Substitutions in a nanobody designed against DsrT

The target was DsrT, a protein component of the bacterial dissimilatory sulfite reductase system.

Target sequence: MAIEQHLVKNKKKLLRQWFDMLAGSYPLETVRLLKKETNQFANPVGQTFLVAIGEILDEFLAQNSAEAMEPLLDKVIRIRAIQDFSPSSSLAFIFGLKTIARVVLEEELASGVVSREELSDFDRKVDGLALCAFDVYMRCRENLFQVRMTEVKNRTHRLLKRAEIIGEPGAGSE

Starting nanobody, numbered sequentially along the chain: QVQLQESGGGLVQPGGSLRLSCAASGTLASIPWMGWYRQAPGKERELVASILLDGTTNYAESVEGRFTISRDNVKNTLYLQMNSLKPEDTAMYYCRDILRGSWGQGTQVTVSS

A model of the two together, with the target as the first chain:
Amino acid sequence: MAIEQHLVKNKKKLLRQWFDMLAGSYPLETVRLLKKETNQFANPVGQTFLVAIGEILDEFLAQNSAEAMEPLLDKVIRIRAIQDFSPSSSLAFIFGLKTIARVVLEEELASGVVSREELSDFDRKVDGLALCAFDVYMRCRENLFQVRMTEVKNRTHRLLKRAEIIGEPGAGSE
Amino acid sequence: QVQLQESGGGLVQPGGSLRLSCAASGTLASIPWMGWYRQAPGKERELVASILLDGTTNYAESVEGRFTISRDNVKNTLYLQMNSLKPEDTAMYYCRDILRGSWGQGTQVTVSS
């Protein structure tokens, strides 16, 4: 598509604005860490975000299937799901591509080099990406629920064992 | 809204070991990225070690091979095992929920020569 080729030419600017939007949901001190630290030791999460959304952007602009992007989406969405972000909060940055594309292609839109129909088709593809990301979010939440249920069961078992020390002192035993 | 409380600091001789603990009031399973920082007198806080929920760890060059970060989500506790301690490791040690920006109160480690 012509619009995707214009966005590829502007990928660096698009990626930077998209990363800024993703990071912007965090406290200011954290935003500074995520944006400024390039060392994997000091900023493994920021580097994971940046690399993953760059790869998502590459696959998306190459018009590959949303399923091909699922492993990359998982790297970002899993962290937000663990933090108990709502689906809308976790996924809002994906819809932000619509706004960012309009900013990056302001001249092409004004001149008519990119048509309204091309922009509308792009928006529909972003919606498809967001639906795929929602499926990833739900999978991450289900997996997290299973882990948390196991931890609760284990903690409850240990508490019951200690409280129900059946003929044994609680000290020194599990 | 996790509250963090460090313990296990103290005075130790060079070459000795300490194990720091950080108890969380909420669930560690909701904290994808935790770390230990330290602040030596007259210096800024620096990252010593961090751990992701998937178990991935990272260490400062100055402590690699000597320090081990770990987490126990069942006991709701983050650990820092410090071996082969040096006077340069003398600092106040803090645990942190890195993405939320939350800090514990700190525990003092002193390695006297």

All structures and outcomes here are model predictions, and none has been checked by experiment.

1. N58L replaced a CDR2 asparagine that packed against the target's F41. The variant's affinity was estimated to be far lower than that of the baseline, the best design so far, which at this point was the starting nanobody. No reliable binding pose emerged. Leucine beside an aromatic ring is chemically reasonable, but hydrophobicity alone was evidently not enough here.

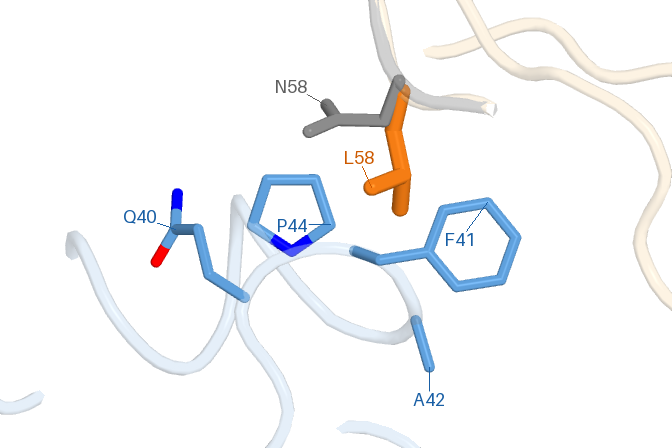
N58L overlaid on the baseline pose near target residues Q40, F41, A42 and P44, with the old side chain gray, the new one orange and the target blue. Dashes in these pictures mark polar contacts in a single prediction; a bond that most other predictions lack is treated as absent in the text.

2. I98L changed a CDR3 residue that only grazed the target's T30 and L33. Predicted binding was much worse, and the complex could not be modelled with confidence. Such slight contacts do not explain the loss, though isoleucine's β-branch may have helped shape the loop.

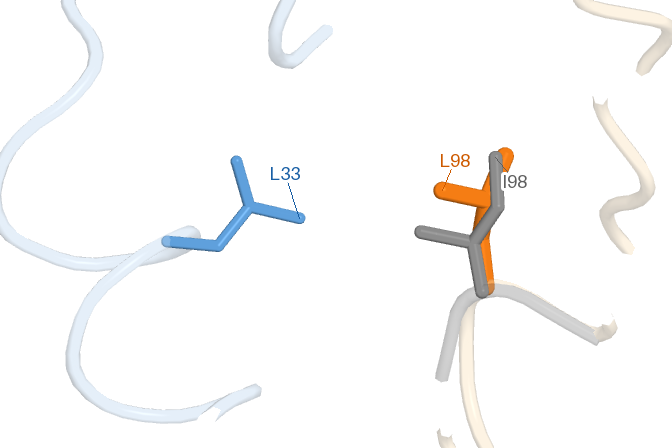
I98L overlaid on the baseline pose beside target residue L33.

3. L52V shortened a CDR2 side chain that lightly touched the target's V45. This was likely a setback, and the variant had no dependable pose. Valine may have been too short to fill the space leucine occupied.

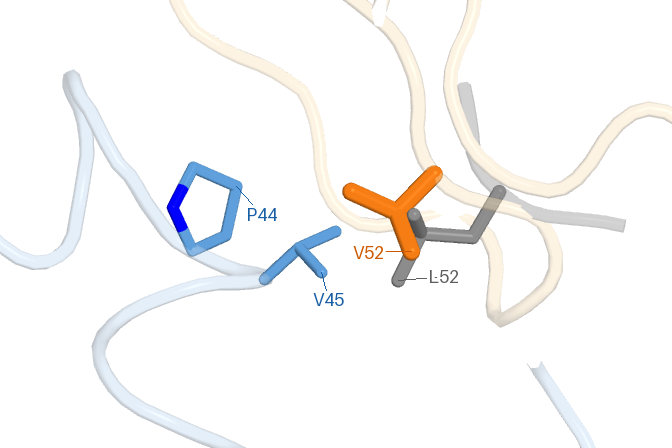
L52V with target residues P44 and V45.

4. S30F put an aromatic ring in place of a CDR1 serine that brushed the target's I82, Q83, D84 and R148. Estimated affinity stayed close to the baseline's, and serine was retained. The phenylalanine packed against target residues I82, L144, V147 and R148, so there was room for it, but the added contact brought no clear return.

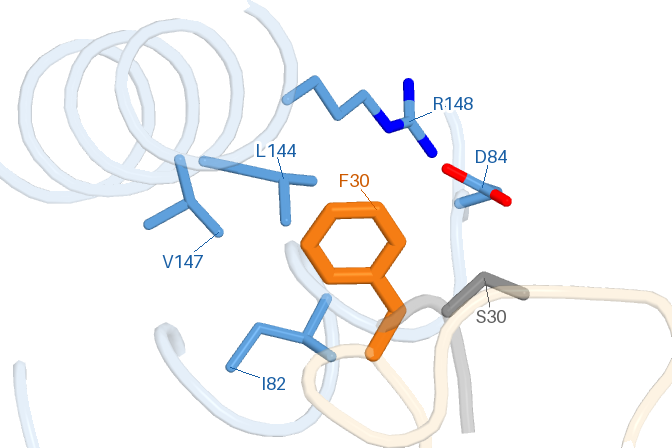
S30F among target residues I82, D84, L144, V147 and R148.

5. A29V enlarged the neighboring CDR1 alanine, which made marginal contact with the target's I82, L144 and E151. With valine, modelled binding was far worse and no convincing pose was found. A branched side chain may have crowded this spot or distorted the loop.

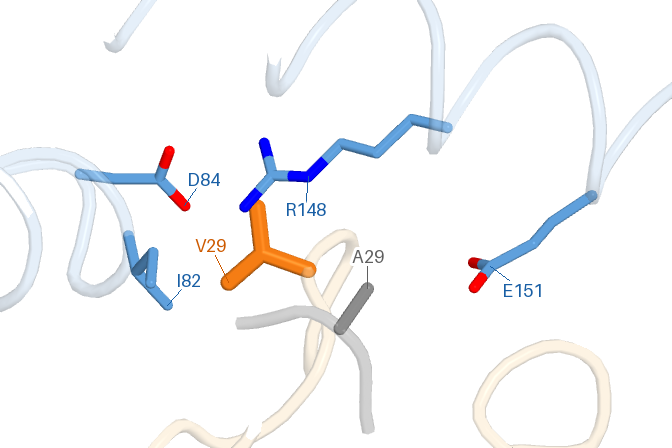
A29V overlaid on the baseline pose near target residues I82, D84, R148 and E151.

6. L99M altered a CDR3 leucine that sat against the target's Y26, L34, V45 and Q83 and hydrogen-bonded through its backbone to the target's T30. The prediction was a major setback, with no trustworthy pose. Methionine is similarly nonpolar but unbranched and more flexible, which suggests that this largely hydrophobic site depended on leucine's shape.

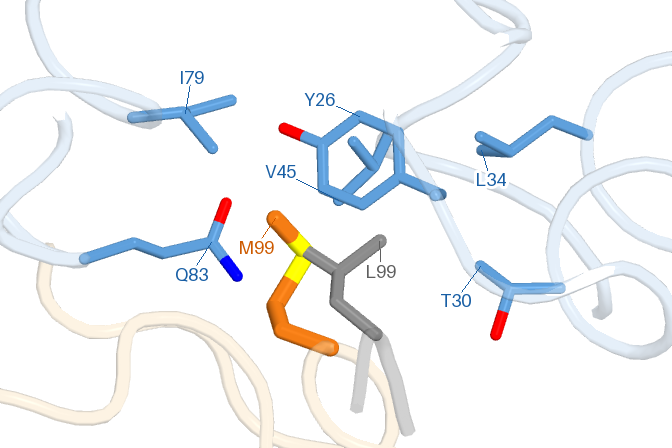
L99M overlaid on the baseline pose among target residues Y26, T30, L34, V45, I79 and Q83.

7. G101N added a side chain to a CDR3 glycine that scarcely touched the target's T30. Affinity was estimated to be higher, and the variant became the baseline. The asparagine rested against the target's P27, while the salt bridge from binder R96 to target E29 disappeared. A small polar side chain probably suited this edge of the interface, and the salt bridge appeared dispensable.

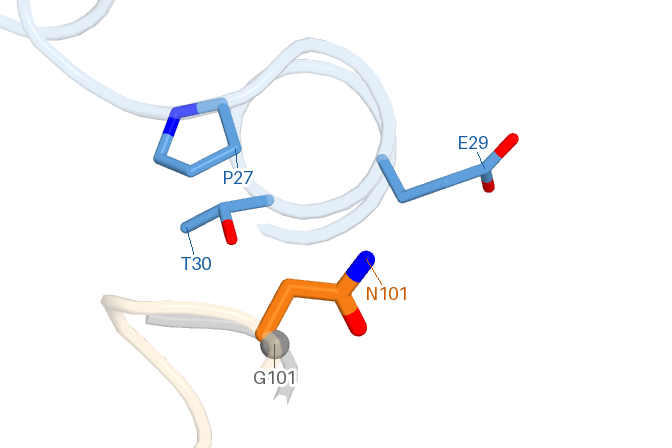
G101N with target residues P27, E29 and T30.

8. R100Q removed the charge from a CDR3 arginine that hydrogen-bonded to the backbone of the target's Q83. Predicted binding was essentially unaffected, and arginine stayed. The glutamine only skimmed target residues P27, T30, Q83 and F85, while binder S30 gained a hydrogen bond to target R148. Either the arginine's bond mattered little or the new one offset its loss.

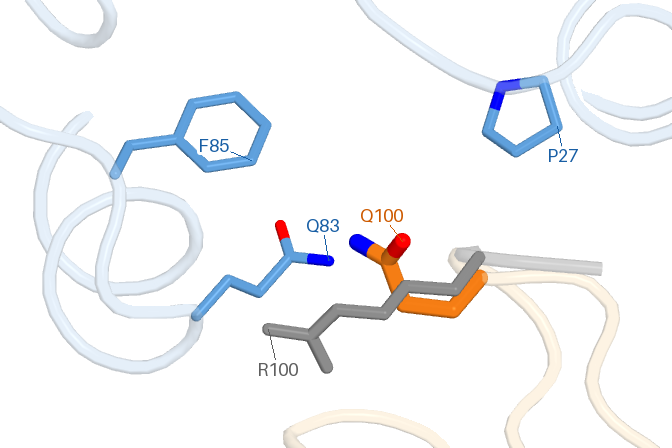
R100Q with target residues P27, Q83 and F85.

9. W33Y exchanged the CDR1 tryptophan that lay against the target's L33, N43, P44 and V45. This was likely a severe setback, and the variant could not be placed reliably on the target. Tyrosine's smaller ring and polar hydroxyl were presumably a poor match for the surface the indole had covered.

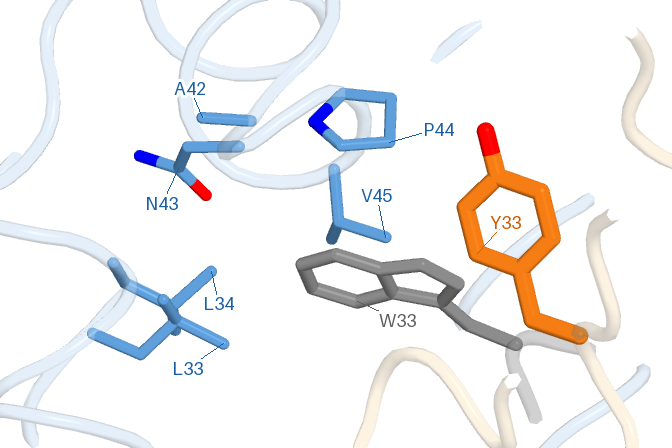
W33Y with target residues L33, L34, A42, N43, P44 and V45.

10. N58P returned to the CDR2 asparagine beside the target's F41. Estimated affinity rose above the baseline's, and the proline was carried forward with G101N. It kept the F41 contact, and binder L53 now also packed against target R78. Since leucine had fared badly here, the benefit probably came from proline's compact ring or its restraint of the backbone, rather than from hydrophobicity as such.

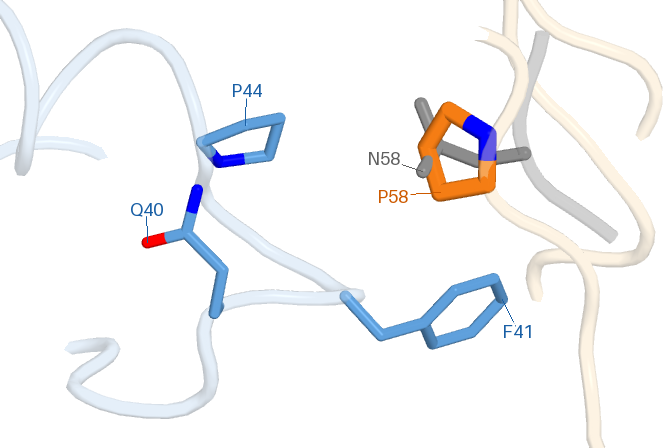
N58P with target residues Q40, F41 and P44.

11. P58K swapped that proline, still against the target's F41, for lysine. Binding was predicted to be much worse. The lysine also reached F41, and binder N101 gained a hydrogen bond to target E29, so the contacts alone do not account for the drop. A long, flexible side chain may have forfeited the rigidity that proline supplied.

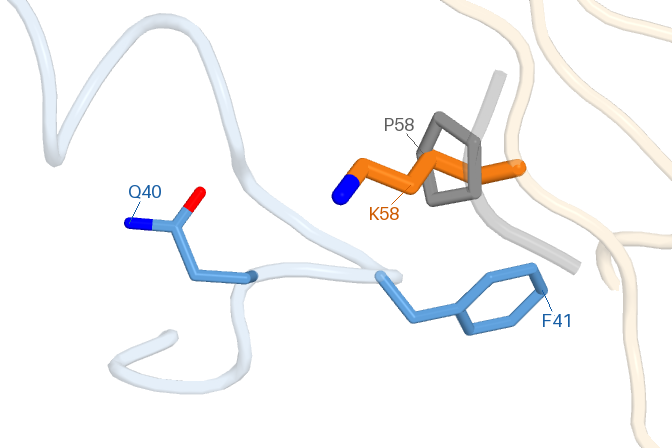
P58K with target residues Q40 and F41.

12. N101R replaced the CDR3 asparagine, which by now packed against the target's E29. The model indicated a large setback and gave no credible pose. Although arginine could in principle pair with the glutamate, it may have been too long for the site, or unfavorable next to the binder's own R100.

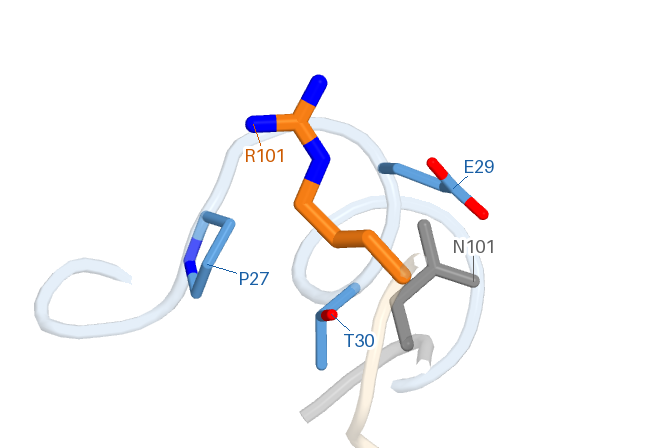
N101R with target residues P27, E29 and T30.

13. L99D introduced a carboxylate at the CDR3 leucine that contacted the target's Y26, L34, V45 and Q83 and made the backbone bond to its T30. Estimated affinity fell far below the baseline's, and no pose could be assigned with confidence. Burying a charge among mostly nonpolar groups is costly, and together with the methionine result this pointed to a need for both leucine's shape and its hydrophobicity.

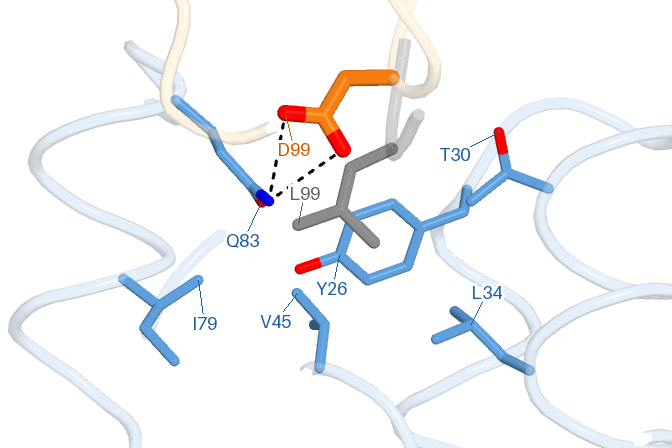
L99D among target residues Y26, T30, L34, V45, I79 and Q83.

14. N101T put threonine in place of the CDR3 asparagine lying against the target's E29. Computed binding was far worse. Threonine kept that contact and binder R96 regained its salt bridge to E29, while binder L99 picked up packing against target T30 and lost it against Q83. The β-branched residue may have shifted the loop and unsettled L99, a cost the salt bridge apparently could not repay.

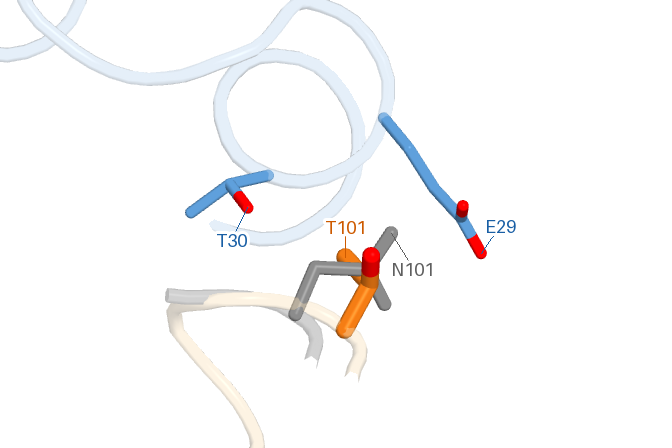
N101T with target residues E29 and T30.

15. L53Y enlarged a CDR2 leucine that packed against the target's R78 and I82. This was likely an improvement, and it joined N58P and G101N in the baseline. Tyrosine kept both contacts and added target I79. In the binder's framework, N73 gained a hydrogen bond to target E151, and V74 gained packing against target E151 and R155. The ring probably covered the isoleucines and the arginine's aliphatic stem more fully, and may have settled the framework against a second helix.

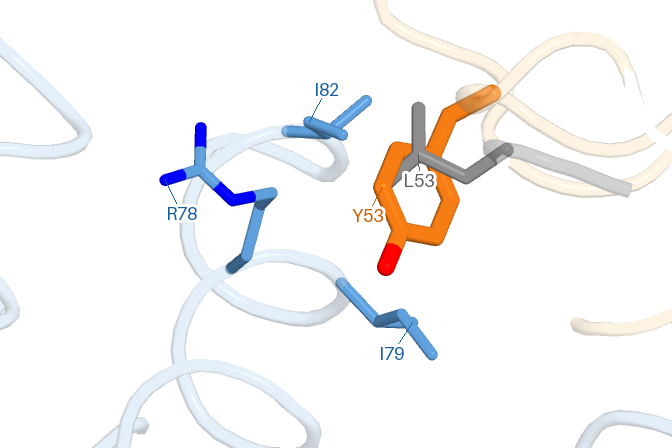
L53Y with target residues R78, I79 and I82.

16. L52F changed the adjacent CDR2 leucine, which now lay against the target's P44. The variant's affinity was estimated to be lower than the baseline's, so leucine remained. Phenylalanine touched both P44 and V45 of the target, but binder L99 lost its own V45 contact. The ring may have intruded on L99's site, and with valine also disfavored, leucine seemed to be about the right size.

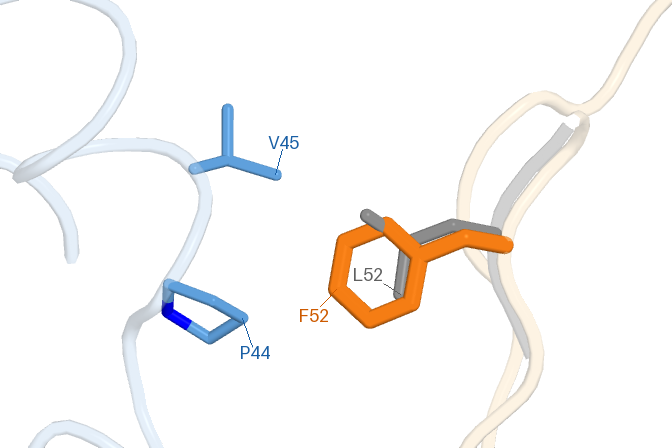
L52F with target residues P44 and V45.

The best design overall was L53Y+N58P+G101N. It was predicted to bind far better than the starting nanobody, with a confidently modelled interface.

Final sequence: QVQLQESGGGLVQPGGSLRLSCAASGTLASIPWMGWYRQAPGKERELVASILYDGTTPYAESVEGRFTISRDNVKNTLYLQMNSLKPEDTAMYYCRDILRNSWGQGTQVTVSS

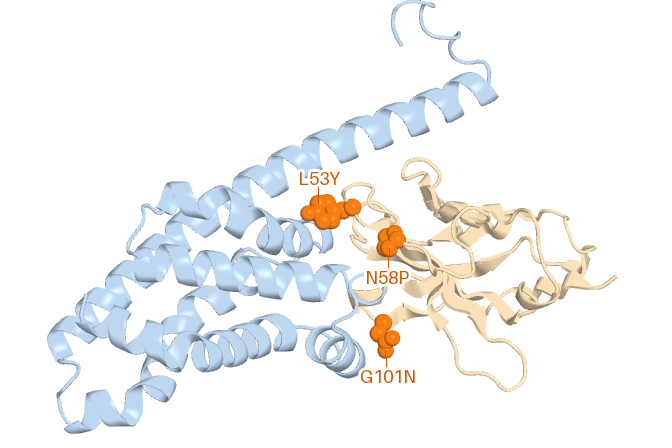
The whole final complex, with the target pale blue, the binder pale orange and the side chains that differ from the start shown as orange spheres.

Against DsrT, the predictions favored a closely fitted hydrophobic core: binder W33 over the target's L33 and A42 to V45, and binder L99 against the target's Y26, L34, V45 and Q83. Backbone hydrogen bonds from binder I98 and L99 to target T30 accompanied this packing. Around the core, they favored tyrosine at binder position 53 for the target's R78, I79 and I82, proline at 58 against target F41, leucine at 52 against target P44, and asparagine at 101 beside target E29. Binder P32, L47, A60, N73 and V74 also made contact but were never varied. Binder positions 30 and 100 each tolerated the one substitution tried.

The predictions argued against even conservative substitutions at binder W33, I98 and L99, and against a charge at 99. They also disfavored valine at 29, a smaller or larger residue at 52, leucine or lysine at 58, and arginine or threonine at 101. Extra contacts, including a salt bridge to the target's E29, did not by themselves raise predicted affinity, and side-chain shape appeared to matter more.